Mutations in an antibody Fv against L-dopachrome isomerase

The target is L-dopachrome isomerase from Clostridia: MPYCEILTTTKVEKAEEMKLNHEIARIIEQIPGKSERWVMTHIQDETRMAFAGTNAAPAAMITVKTFGELAPEQYDMLTKSFCQSAAQLLKVPSDRLYVTYEPITHWGWDGANF

The starting Fv, numbered sequentially along each chain, is: VH: EVQLVQSGAEVKKPGASVKVSCKASGYTYIDDFNYWVRQAPGQGLEWIGEIFILKGKTNFNEKFKSRATLTVDTSTSTAYLELSSLRSEDTAVYYCARGSSMAYWGQGTLVTVSS VL: DIQMTQSPSSLSASVGDRVTITCKASQNIYYRLAWFQQKPGKAPKGLIRSADYLQSGVPSRFSGSGSGTDFTLTISSLQPEDFATYYCQQSEGFPFTFGQGTKVEIK

Structure prediction before any mutation:
């Protein structure tokens, strides 16, 4: 049950949004059992962010919530993919992008918890 | 290491039912699907259906929907396929699979239906 | 149902050859295409998912490409252990469907 939130200073056009949603899903499916069929994405573009003392250059923050913990090598694999593929689609340099992971122990869907 | 271990070969008469088990080890993702695929002798692969491990929701190939039952026991990590009203054309190797895009497969269970 | 058509149905090649197998979907499946290898008497083995993502433990001589309706599996330098039948499979729509298979024989 992955939820991926993207906050970016850049504008994401409708066509780019679809490509970004597909790429997020493909990245997350690198984890066995994290089917894209359960991926929820939330994109907030044109946000105000400062990073490294400036807000004059593009920046983004990616937050990934998963039901349960992943292995350290799985987090490494996701970070590599996000910094390569998602950063390109967001038009944000990979060194101005954070990605963080939140394993969640209580996750509800369809009237019940997991 | 992920392993899917299936129950042994079965010989059945037409009209009977068969229940194939698939036990997973080294696989802890209950928010994923268990898939079932069969292969008739000398033929290609045919998707039977899937079950969402945690909640038991299923999707079937319409061809099997009236005769197939998929279940999962999460406490033993074991998925089951039950196929009823067997016919000779149901003779096949039955596979279970798990993981993104069916990355992990069981060894297969030969089901022979003969009169 | 979404039809998956593989080409060729069979091929023979020498060790070291570059081998290309194609898979065509009857409608847009975006990137939702996987490749499997099956050796005689064995279960299928996942090679590639999401058109171009290599599965864990799969040698780097295997690669996938394509999107939409046209997809390709490539073996850059064929090895003796690559003798097998290869299947593509779509996961865009139910029922999930497989191509008819491509048998690769080593000369």
């Amino acid at each position: 049950m992955p939820y991926c939130e993207i906050l970016t200073t850049t504008k994401v056009e409708k066509a780019e949004e679809m490509k970004l949603n597909h790429e997020i899903a493909r990245i997350i499916e690198q984890i066995p059992g994290k089917s894209e069929r359960w991926v929820m994405t939330h994109i907030q573009d044109e946000t105000r962010m400062a990073f490294a003392g400036t807000n004059a250059a593009p920046a983004a923050m990616i937050t990934v919530k998963t039901f349960g913990e992943l292995a350290p090598e799985q987090y490494d694999m996701l970070t590599k993919s996000f910094c390569q593929s998602a950063a390109q689609l967001l038009k944000v340099p990979s060194d101005r992008l954070y990605v963080t992971y939140e394993p969640i122990t209580h996750w509800g869907w369809d009237g019940a918890n997991f | 290491e992920v392993q899917l271990v299936q129950s042994g070969a079965e010989v059945k008469k037409p009209g009977a039912s068969v229940k194939v088990s698939c036990k997973a080890s080294g696989y802890t993702y209950i928010d994923d699907f268990n898939y079932w695929v069969r292969q008739a002798p000398g033929q290609g692969l045919e998707w039977i259906g899937e079950i969402f491990i945690l909640k038991g929701k299923t999707n079937f190939n319409e061809k099997f929907k009236s005769r197939a039952t998929l279940t999962v026991d999460t406490s033993t990590s074991t998925a089951y396929l039950e196929l009823s009203s067997l016919r000779s054309e149901d003779t096949a190797v039955y596979y279970c699979a798990r993981g993104s895009s069916m990355a992990y497969w069981g060894q297969g269970t030969l089901v022979t239906v003969s009169s | 149902d979404i039809q998956m058509t593989q080409s060729p149905s069979s091929l023979s090649a020498s060790v070291g050859d570059r081998v290309t197998i194609t898979c065509k979907a009857s409608q847009n499946i975006y990137y939702r295409l996987a490749w499997f290898q099956q050796k005689p008497g064995k279960a299928p083995k996942g090679l590639i998912r999401s058109a171009d993502y290599l599965q864990s433990g799969v040698p780097s001589r295997f690669s996938g490409s394509g999107s939409g309706t046209d997809f390709t599996l490539t073996i850059s330098s064929l090895q003796p252990e690559d003798f097998a039948t290869y299947y593509c499979q779509q996961s865009e729509g139910f029922p999930f469907t497989f191509g008819q298979g491509t048998k690769v024989e080593i000369k």

All structures and binding outcomes here come from prediction, and none has been measured.

Step 1. Binding is evaluated for heavy-chain F33A + light-chain R49E, which is predicted to hurt it badly. Heavy-chain Phe33 in CDR-H1 rests against target Arg37 and Trp38, while light-chain Arg49, a framework residue, forms a salt bridge with target Glu29. The variant cannot be placed reliably on the target, so its contacts are unknown. Losing the aromatic ring and setting an acid opposite Glu29 could each contribute.

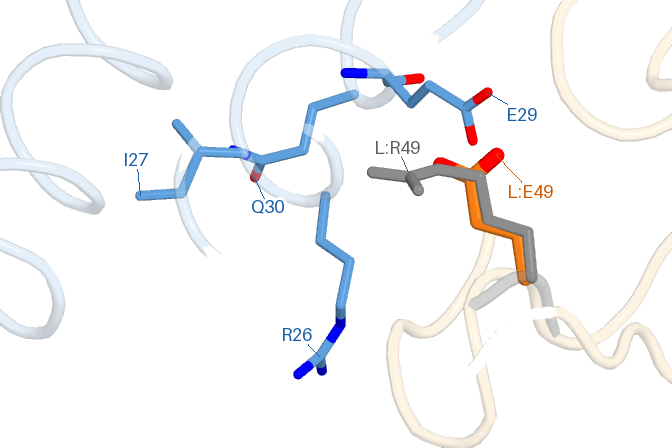
Light-chain R49E, laid onto the earlier design's pose near target Arg26, Ile27, Glu29 and Gln30, with the old side chain gray, the new one orange and the target's residues blue. Dashes in these pictures mark polar contacts in a single prediction; the text goes by what most predictions agree on, which may be fewer bonds.

Step 2. Once heavy-chain D31Y + light-chain Y53R is introduced, the modelled interaction strengthens greatly. Heavy-chain Tyr31 gives up the aspartate's salt bridge with target Lys34, but lies against Met1 and Phe114 and makes a backbone hydrogen bond to Trp38. A ring plausibly suits these nonpolar neighbours. In CDR-L2, light-chain Arg53 trades a hydrogen bond to target Glu23 for one to His22 on the same helix. Heavy-chain Tyr35 also gains a hydrogen bond to target Arg37. The shares cannot be separated, and both mutations are kept.

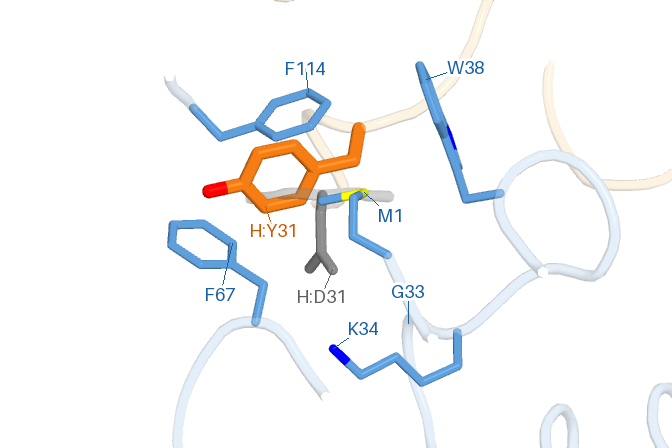
Heavy-chain D31Y with target Met1, Gly33, Lys34, Trp38, Phe67 and Phe114.

Step 3. Against the best design so far, the heavy-chain K57D + light-chain S50A variant loses heavily on predicted affinity. Heavy-chain Lys57 in CDR-H2 lies along target Trp109 and pairs with Asp110, which an aspartate would probably repel. Light-chain Ser50 hydrogen-bonds to target His22 through backbone, a bond alanine might retain. The charge reversal is the likelier cause, but the variant has no dependable pose to confirm it.

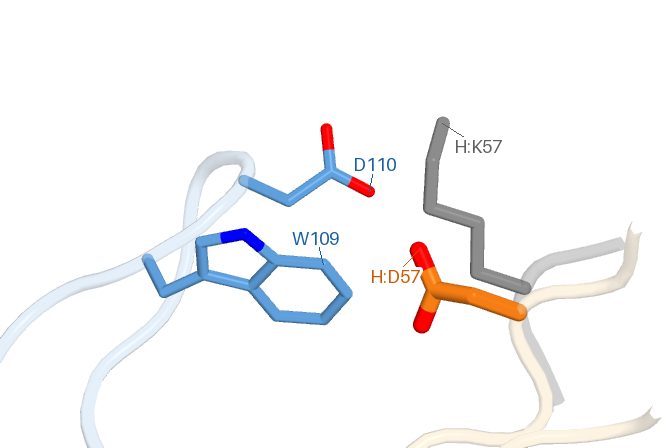
Heavy-chain K57D with target Trp109 and Asp110.

Step 4. The thing to know about heavy-chain K55R is that it strengthens the predicted interaction. In CDR-H2, the lysine only grazes target Ala112 and Asn113. Arginine settles against Trp109 and Ala112 and hydrogen-bonds to the backbone of Trp109, Ala112 and Asn113. The charge is unchanged, so the gain probably comes from the guanidinium group offering several donors to the target's C-terminal loop. Arg55 is carried forward.

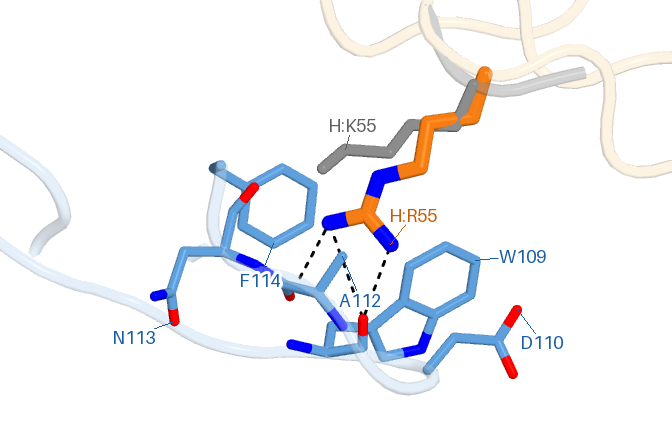
Heavy-chain K55R with target Trp109, Asp110, Ala112, Asn113 and Phe114.

Step 5. Heavy-chain F33W + light-chain S50R hurts computed binding. The larger heavy-chain Trp33 keeps contact with target Arg37 but exchanges Trp38 for Trp109. Light-chain Arg50 gains a salt bridge with target Glu36, while light-chain Tyr31 loses its hydrogen bond to that residue and heavy-chain Arg55 loses its bond to target Ala112. The added bulk may displace useful contacts.

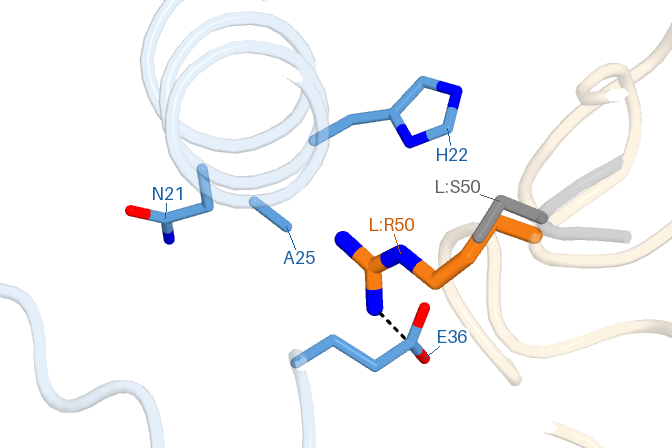
Light-chain S50R with target Asn21, His22, Ala25 and Glu36.

Step 6. With heavy-chain R55S + light-chain Y30R in place, the modelled interaction weakens. Heavy-chain Ser55 appears too short to reach the target loop that arginine holds. In CDR-L1, light-chain Arg30 loses the tyrosine's contact with target Met18 and finds no lasting replacement. Either loss could account for the result.

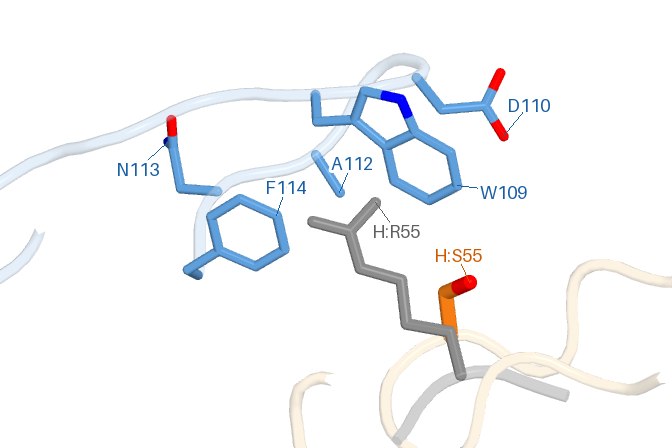
Heavy-chain R55S with target Trp109, Asp110, Ala112, Asn113 and Phe114.

Step 7. The light-chain G93D variant roughly ties with the best design so far on predicted affinity. Neither glycine nor aspartate at this CDR-L3 position stays in contact with the target, so the new charge apparently has nothing to attract or repel. The mutation is not kept.

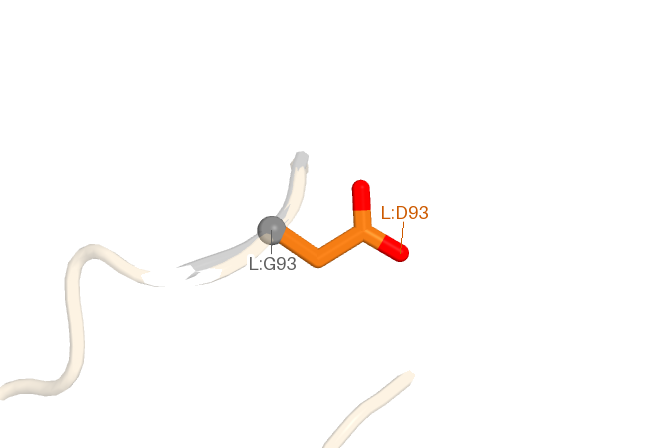
Light-chain G93D, with no target residue close enough to be drawn.

Step 8. Heavy-chain Y29T + light-chain Y31T weakens the predicted interaction. Heavy-chain Thr29 no longer reaches target Gly33. Light-chain Tyr31 spans target Met18, Asn21, His22 and Glu36, with hydrogen bonds to Glu36 and the Asn21 backbone, whereas threonine engages only His22. Light-chain Arg32 also loses its salt bridge with target Glu36. The small side chains probably leave too much surface uncovered.

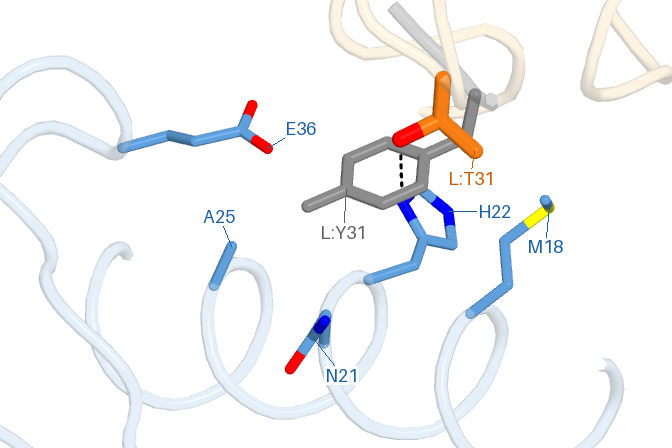
Light-chain Y31T with target Met18, Asn21, His22, Ala25 and Glu36.

Step 9. Heavy-chain F52L + light-chain F94W neither helps nor hurts computed binding appreciably, and is not kept. In CDR-H2, Leu52 retains the phenylalanine's contacts with target Trp38 and Trp109 but loses Phe114, which heavy-chain Leu54 takes up, perhaps in compensation. Light-chain Trp94 only brushes target Arg37, as the phenylalanine does.

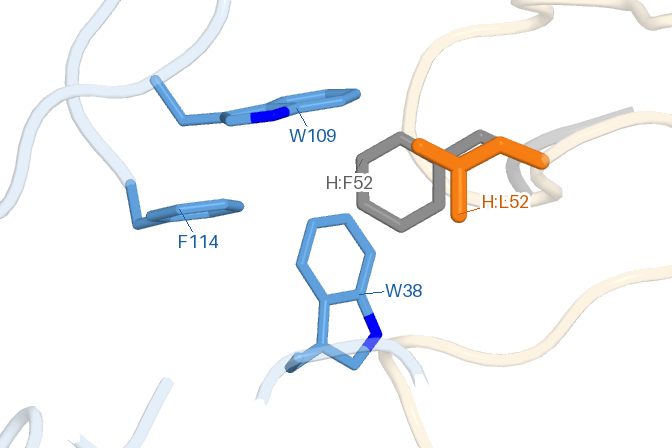
Heavy-chain F52L with target Trp38, Trp109 and Phe114.

Step 10. Once light-chain R32Q is introduced, the modelled interaction stays about as strong. This CDR-L1 position exchanges a salt bridge with target Glu36 for a hydrogen bond. Light-chain Tyr31 lets go of Glu36 and light-chain Ser50 bonds to it instead, suggesting that this target acid accepts various polar partners. Arg32 stays.

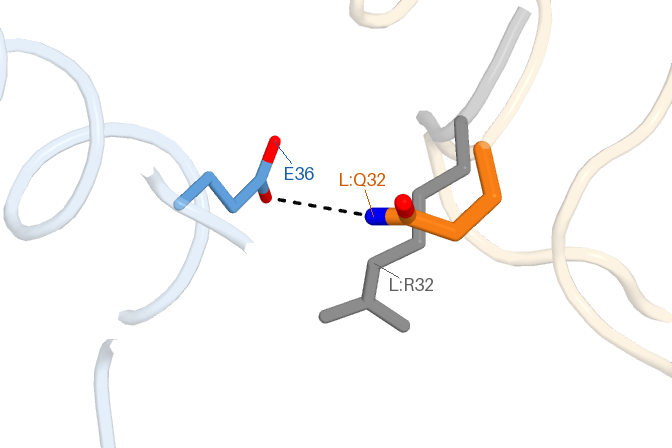
Light-chain R32Q with target Glu36.

Step 11. Against the best design so far, the heavy-chain Y31D + R55P variant falls far behind on predicted affinity. Asp31 recovers the salt bridge with target Lys34 but loses Phe114 and the backbone bond to Trp38. Pro55 still touches target Trp109 but has no donor for the loop's backbone. The restored ion pair does not appear to offset these combined losses.

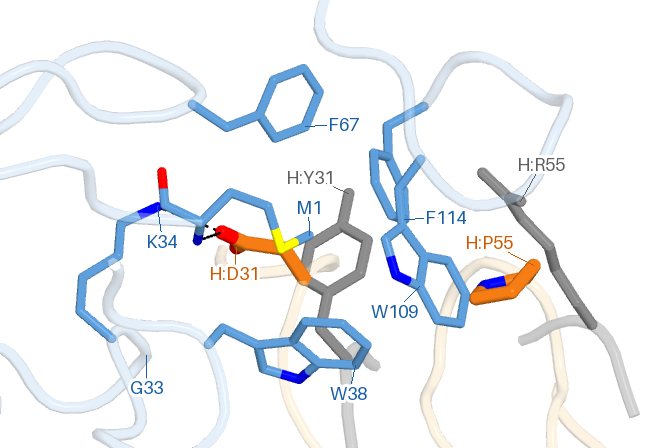
Heavy-chain Y31D + R55P with target Met1, Gly33, Lys34, Trp38, Phe67, Trp109 and Phe114.

Step 12. Heavy-chain K57H + light-chain R32K weakens the predicted interaction. Heavy-chain His57 stays against target Trp109, but the salt bridge with Asp110 becomes a hydrogen bond. Light-chain Lys32, although positive, makes no steady contact with target Glu36, unlike arginine or glutamine. Both acids lose a charged partner, and the cost cannot be assigned to either alone.

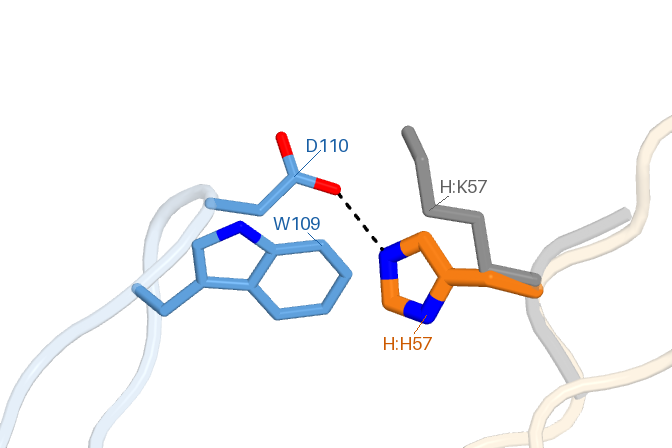
Heavy-chain K57H with target Trp109 and Asp110.

Step 13. Binding is evaluated for heavy-chain R55I + light-chain R53Y, which is predicted to hurt it greatly. Heavy-chain Ile55 touches target Trp109 but cannot hydrogen-bond through its side chain. Light-chain Tyr53 still lies against target Arg26, yet lacks the salt bridge that Arg53 makes with Glu29 in the current model. Polar anchors thus go from separate parts of the interface, which may explain the size of the drop.

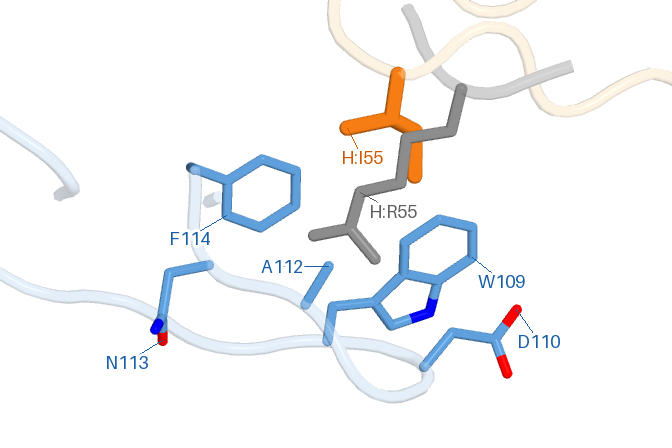
Heavy-chain R55I with target Trp109, Asp110, Ala112, Asn113 and Phe114.

Step 14. With heavy-chain F52L + L54P in place, the modelled interaction weakens sharply. Leu52 again loses target Phe114, and this time Pro54 does not take it up. Heavy-chain Tyr31 also loses its backbone bond to target Trp38. Since F52L is tolerated in step 9, proline may be distorting CDR-H2 or removing the compensation, though it is not tested alone.

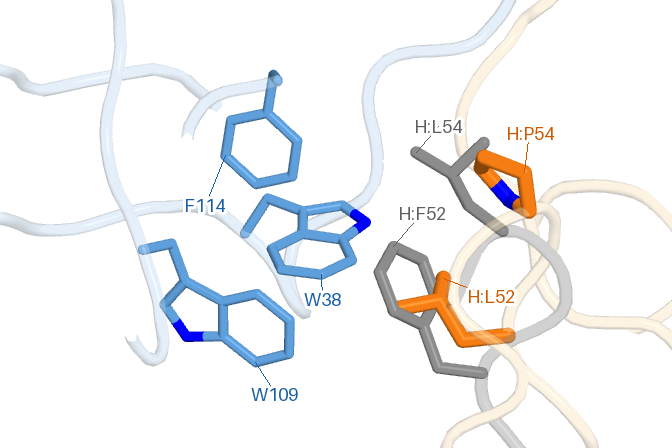
Heavy-chain F52L + L54P with target Trp38, Trp109 and Phe114.

Step 15. The heavy-chain Y29V + light-chain Y31L variant loses by a wide margin on predicted affinity. Heavy-chain Val29 scarcely reaches target Gly33. Light-chain Leu31 keeps target Met18 and His22 but loses Asn21 and Glu36, along with the hydrogen bonds to both. As in step 8, at least one tyrosine seems to matter, and smaller nonpolar side chains do not stand in for the pair.

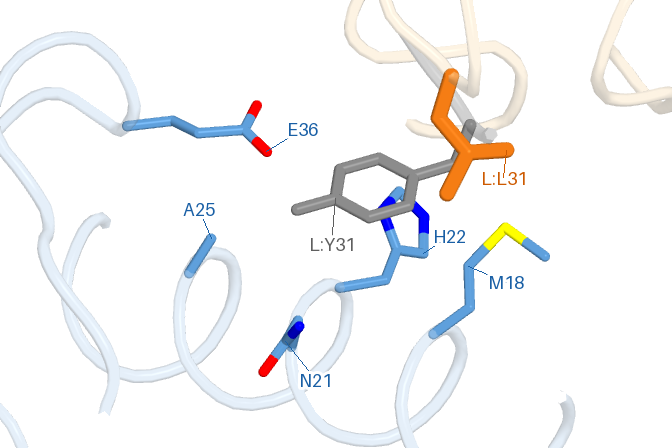
Light-chain Y31L with target Met18, Asn21, His22, Ala25 and Glu36.

Step 16. The thing to know about heavy-chain R55Y is that it weakens the predicted interaction. Tyrosine preserves the packing against target Trp109 and Ala112 and the hydrogen bond to the Trp109 backbone, but loses the bonds to Ala112 and Asn113. This lone mutation suggests that arginine's extra donors, perhaps with its charge, matter beyond filling the space.

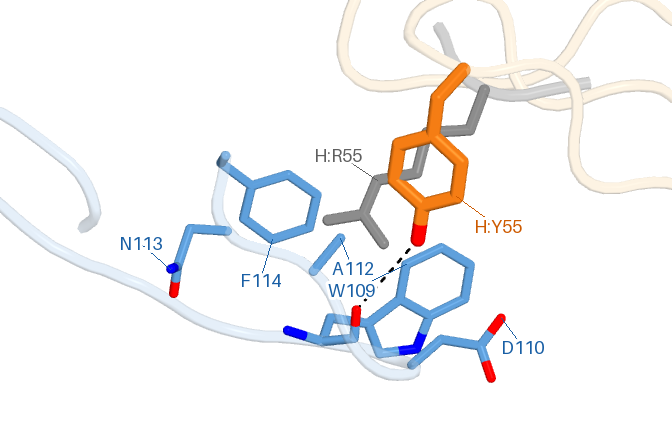
Heavy-chain R55Y with target Trp109, Asp110, Ala112, Asn113 and Phe114.

Step 17. Heavy-chain N34T + R55I hurts computed binding severely. Position 34 in CDR-H1 has no steady target contact with either residue, while Ile55 again forfeits the hydrogen bonds to the target's C-terminal loop. Heavy-chain Tyr31 also loses its bond to target Trp38. Ile55 is the likelier cause, although Thr34 could act indirectly through loop shape.

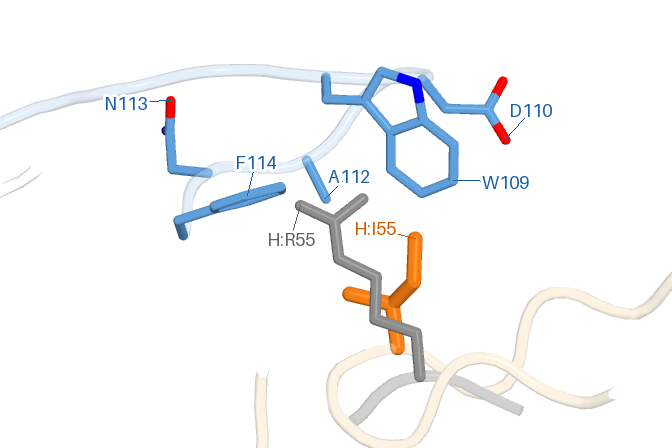
Heavy-chain R55I with target Trp109, Asp110, Ala112, Asn113 and Phe114.

Step 18. Once heavy-chain S100N + light-chain Y30D is introduced, the modelled interaction strengthens. In CDR-H3, serine only skims target Glu29 and Ser35, whereas the longer asparagine rests on Ser35 and hydrogen-bonds to it and to the Lys34 backbone. Light-chain Asp30 keeps the contact with target Met18, and heavy-chain Tyr29 gains one with target Pro32. The new hydrogen bonds are a plausible source of the gain, but neither mutation is isolated. Both are kept.

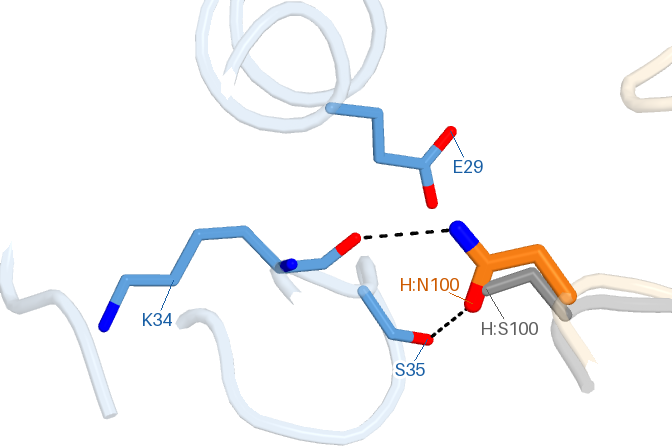
Heavy-chain S100N with target Glu29, Lys34 and Ser35.

The best design overall carries heavy-chain D31Y + K55R + S100N and light-chain Y30D + Y53R. It has a confidently modelled interface and is predicted to bind far better than the start.

Its sequence is: VH: EVQLVQSGAEVKKPGASVKVSCKASGYTYIYDFNYWVRQAPGQGLEWIGEIFILRGKTNFNEKFKSRATLTVDTSTSTAYLELSSLRSEDTAVYYCARGNSMAYWGQGTLVTVSS VL: DIQMTQSPSSLSASVGDRVTITCKASQNIDYRLAWFQQKPGKAPKGLIRSADRLQSGVPSRFSGSGSGTDFTLTISSLQPEDFATYYCQQSEGFPFTFGQGTKVEIK

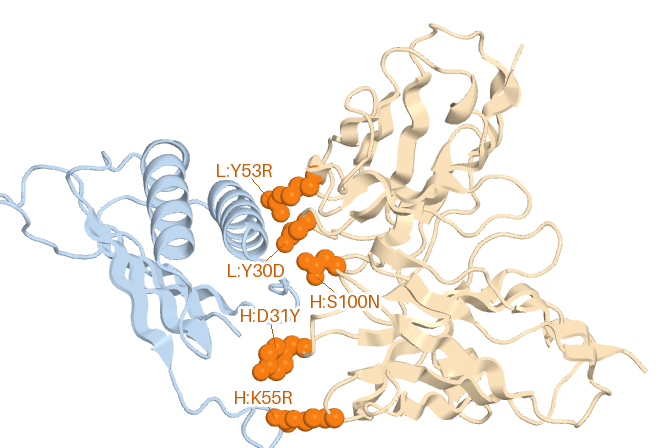
The whole final complex, with the target pale blue, the binder pale orange and the side chains that differ from the start as orange spheres.

At the target's C-terminal loop, the predictions favor arginine at heavy-chain 55 to bond with exposed backbone, the best-isolated preference here, and lysine at heavy-chain 57 opposite Asp110. The nonpolar surface formed by target Met1, Trp38, Phe67, Trp109 and Phe114 suits heavy-chain Tyr31, Phe33 and Phe52, with leucine apparently tolerable at 52. Along the target loop from Pro32 to Arg37, the favored design uses heavy-chain Tyr29 for packing, Asn100 for hydrogen bonds, and Tyr35 and Glu50 to hold Arg37.

On the target helix, the predictions favor light-chain Tyr31 across Met18, Asn21 and His22, with light-chain Arg49 facing Glu29 and Arg53 beside His22. Target Glu36 accepts arginine or glutamine at light-chain 32, and the light-chain 93 and 94 changes offer no evident gain.

The predictions argue against short or nonpolar residues at heavy-chain 55. Less firmly, since these mutations come in pairs, they also argue against acids facing target Glu29 or Asp110, proline at heavy-chain 54, resizing heavy-chain Phe33, enlarging light-chain Ser50, and shrinking heavy-chain Tyr29 and light-chain Tyr31.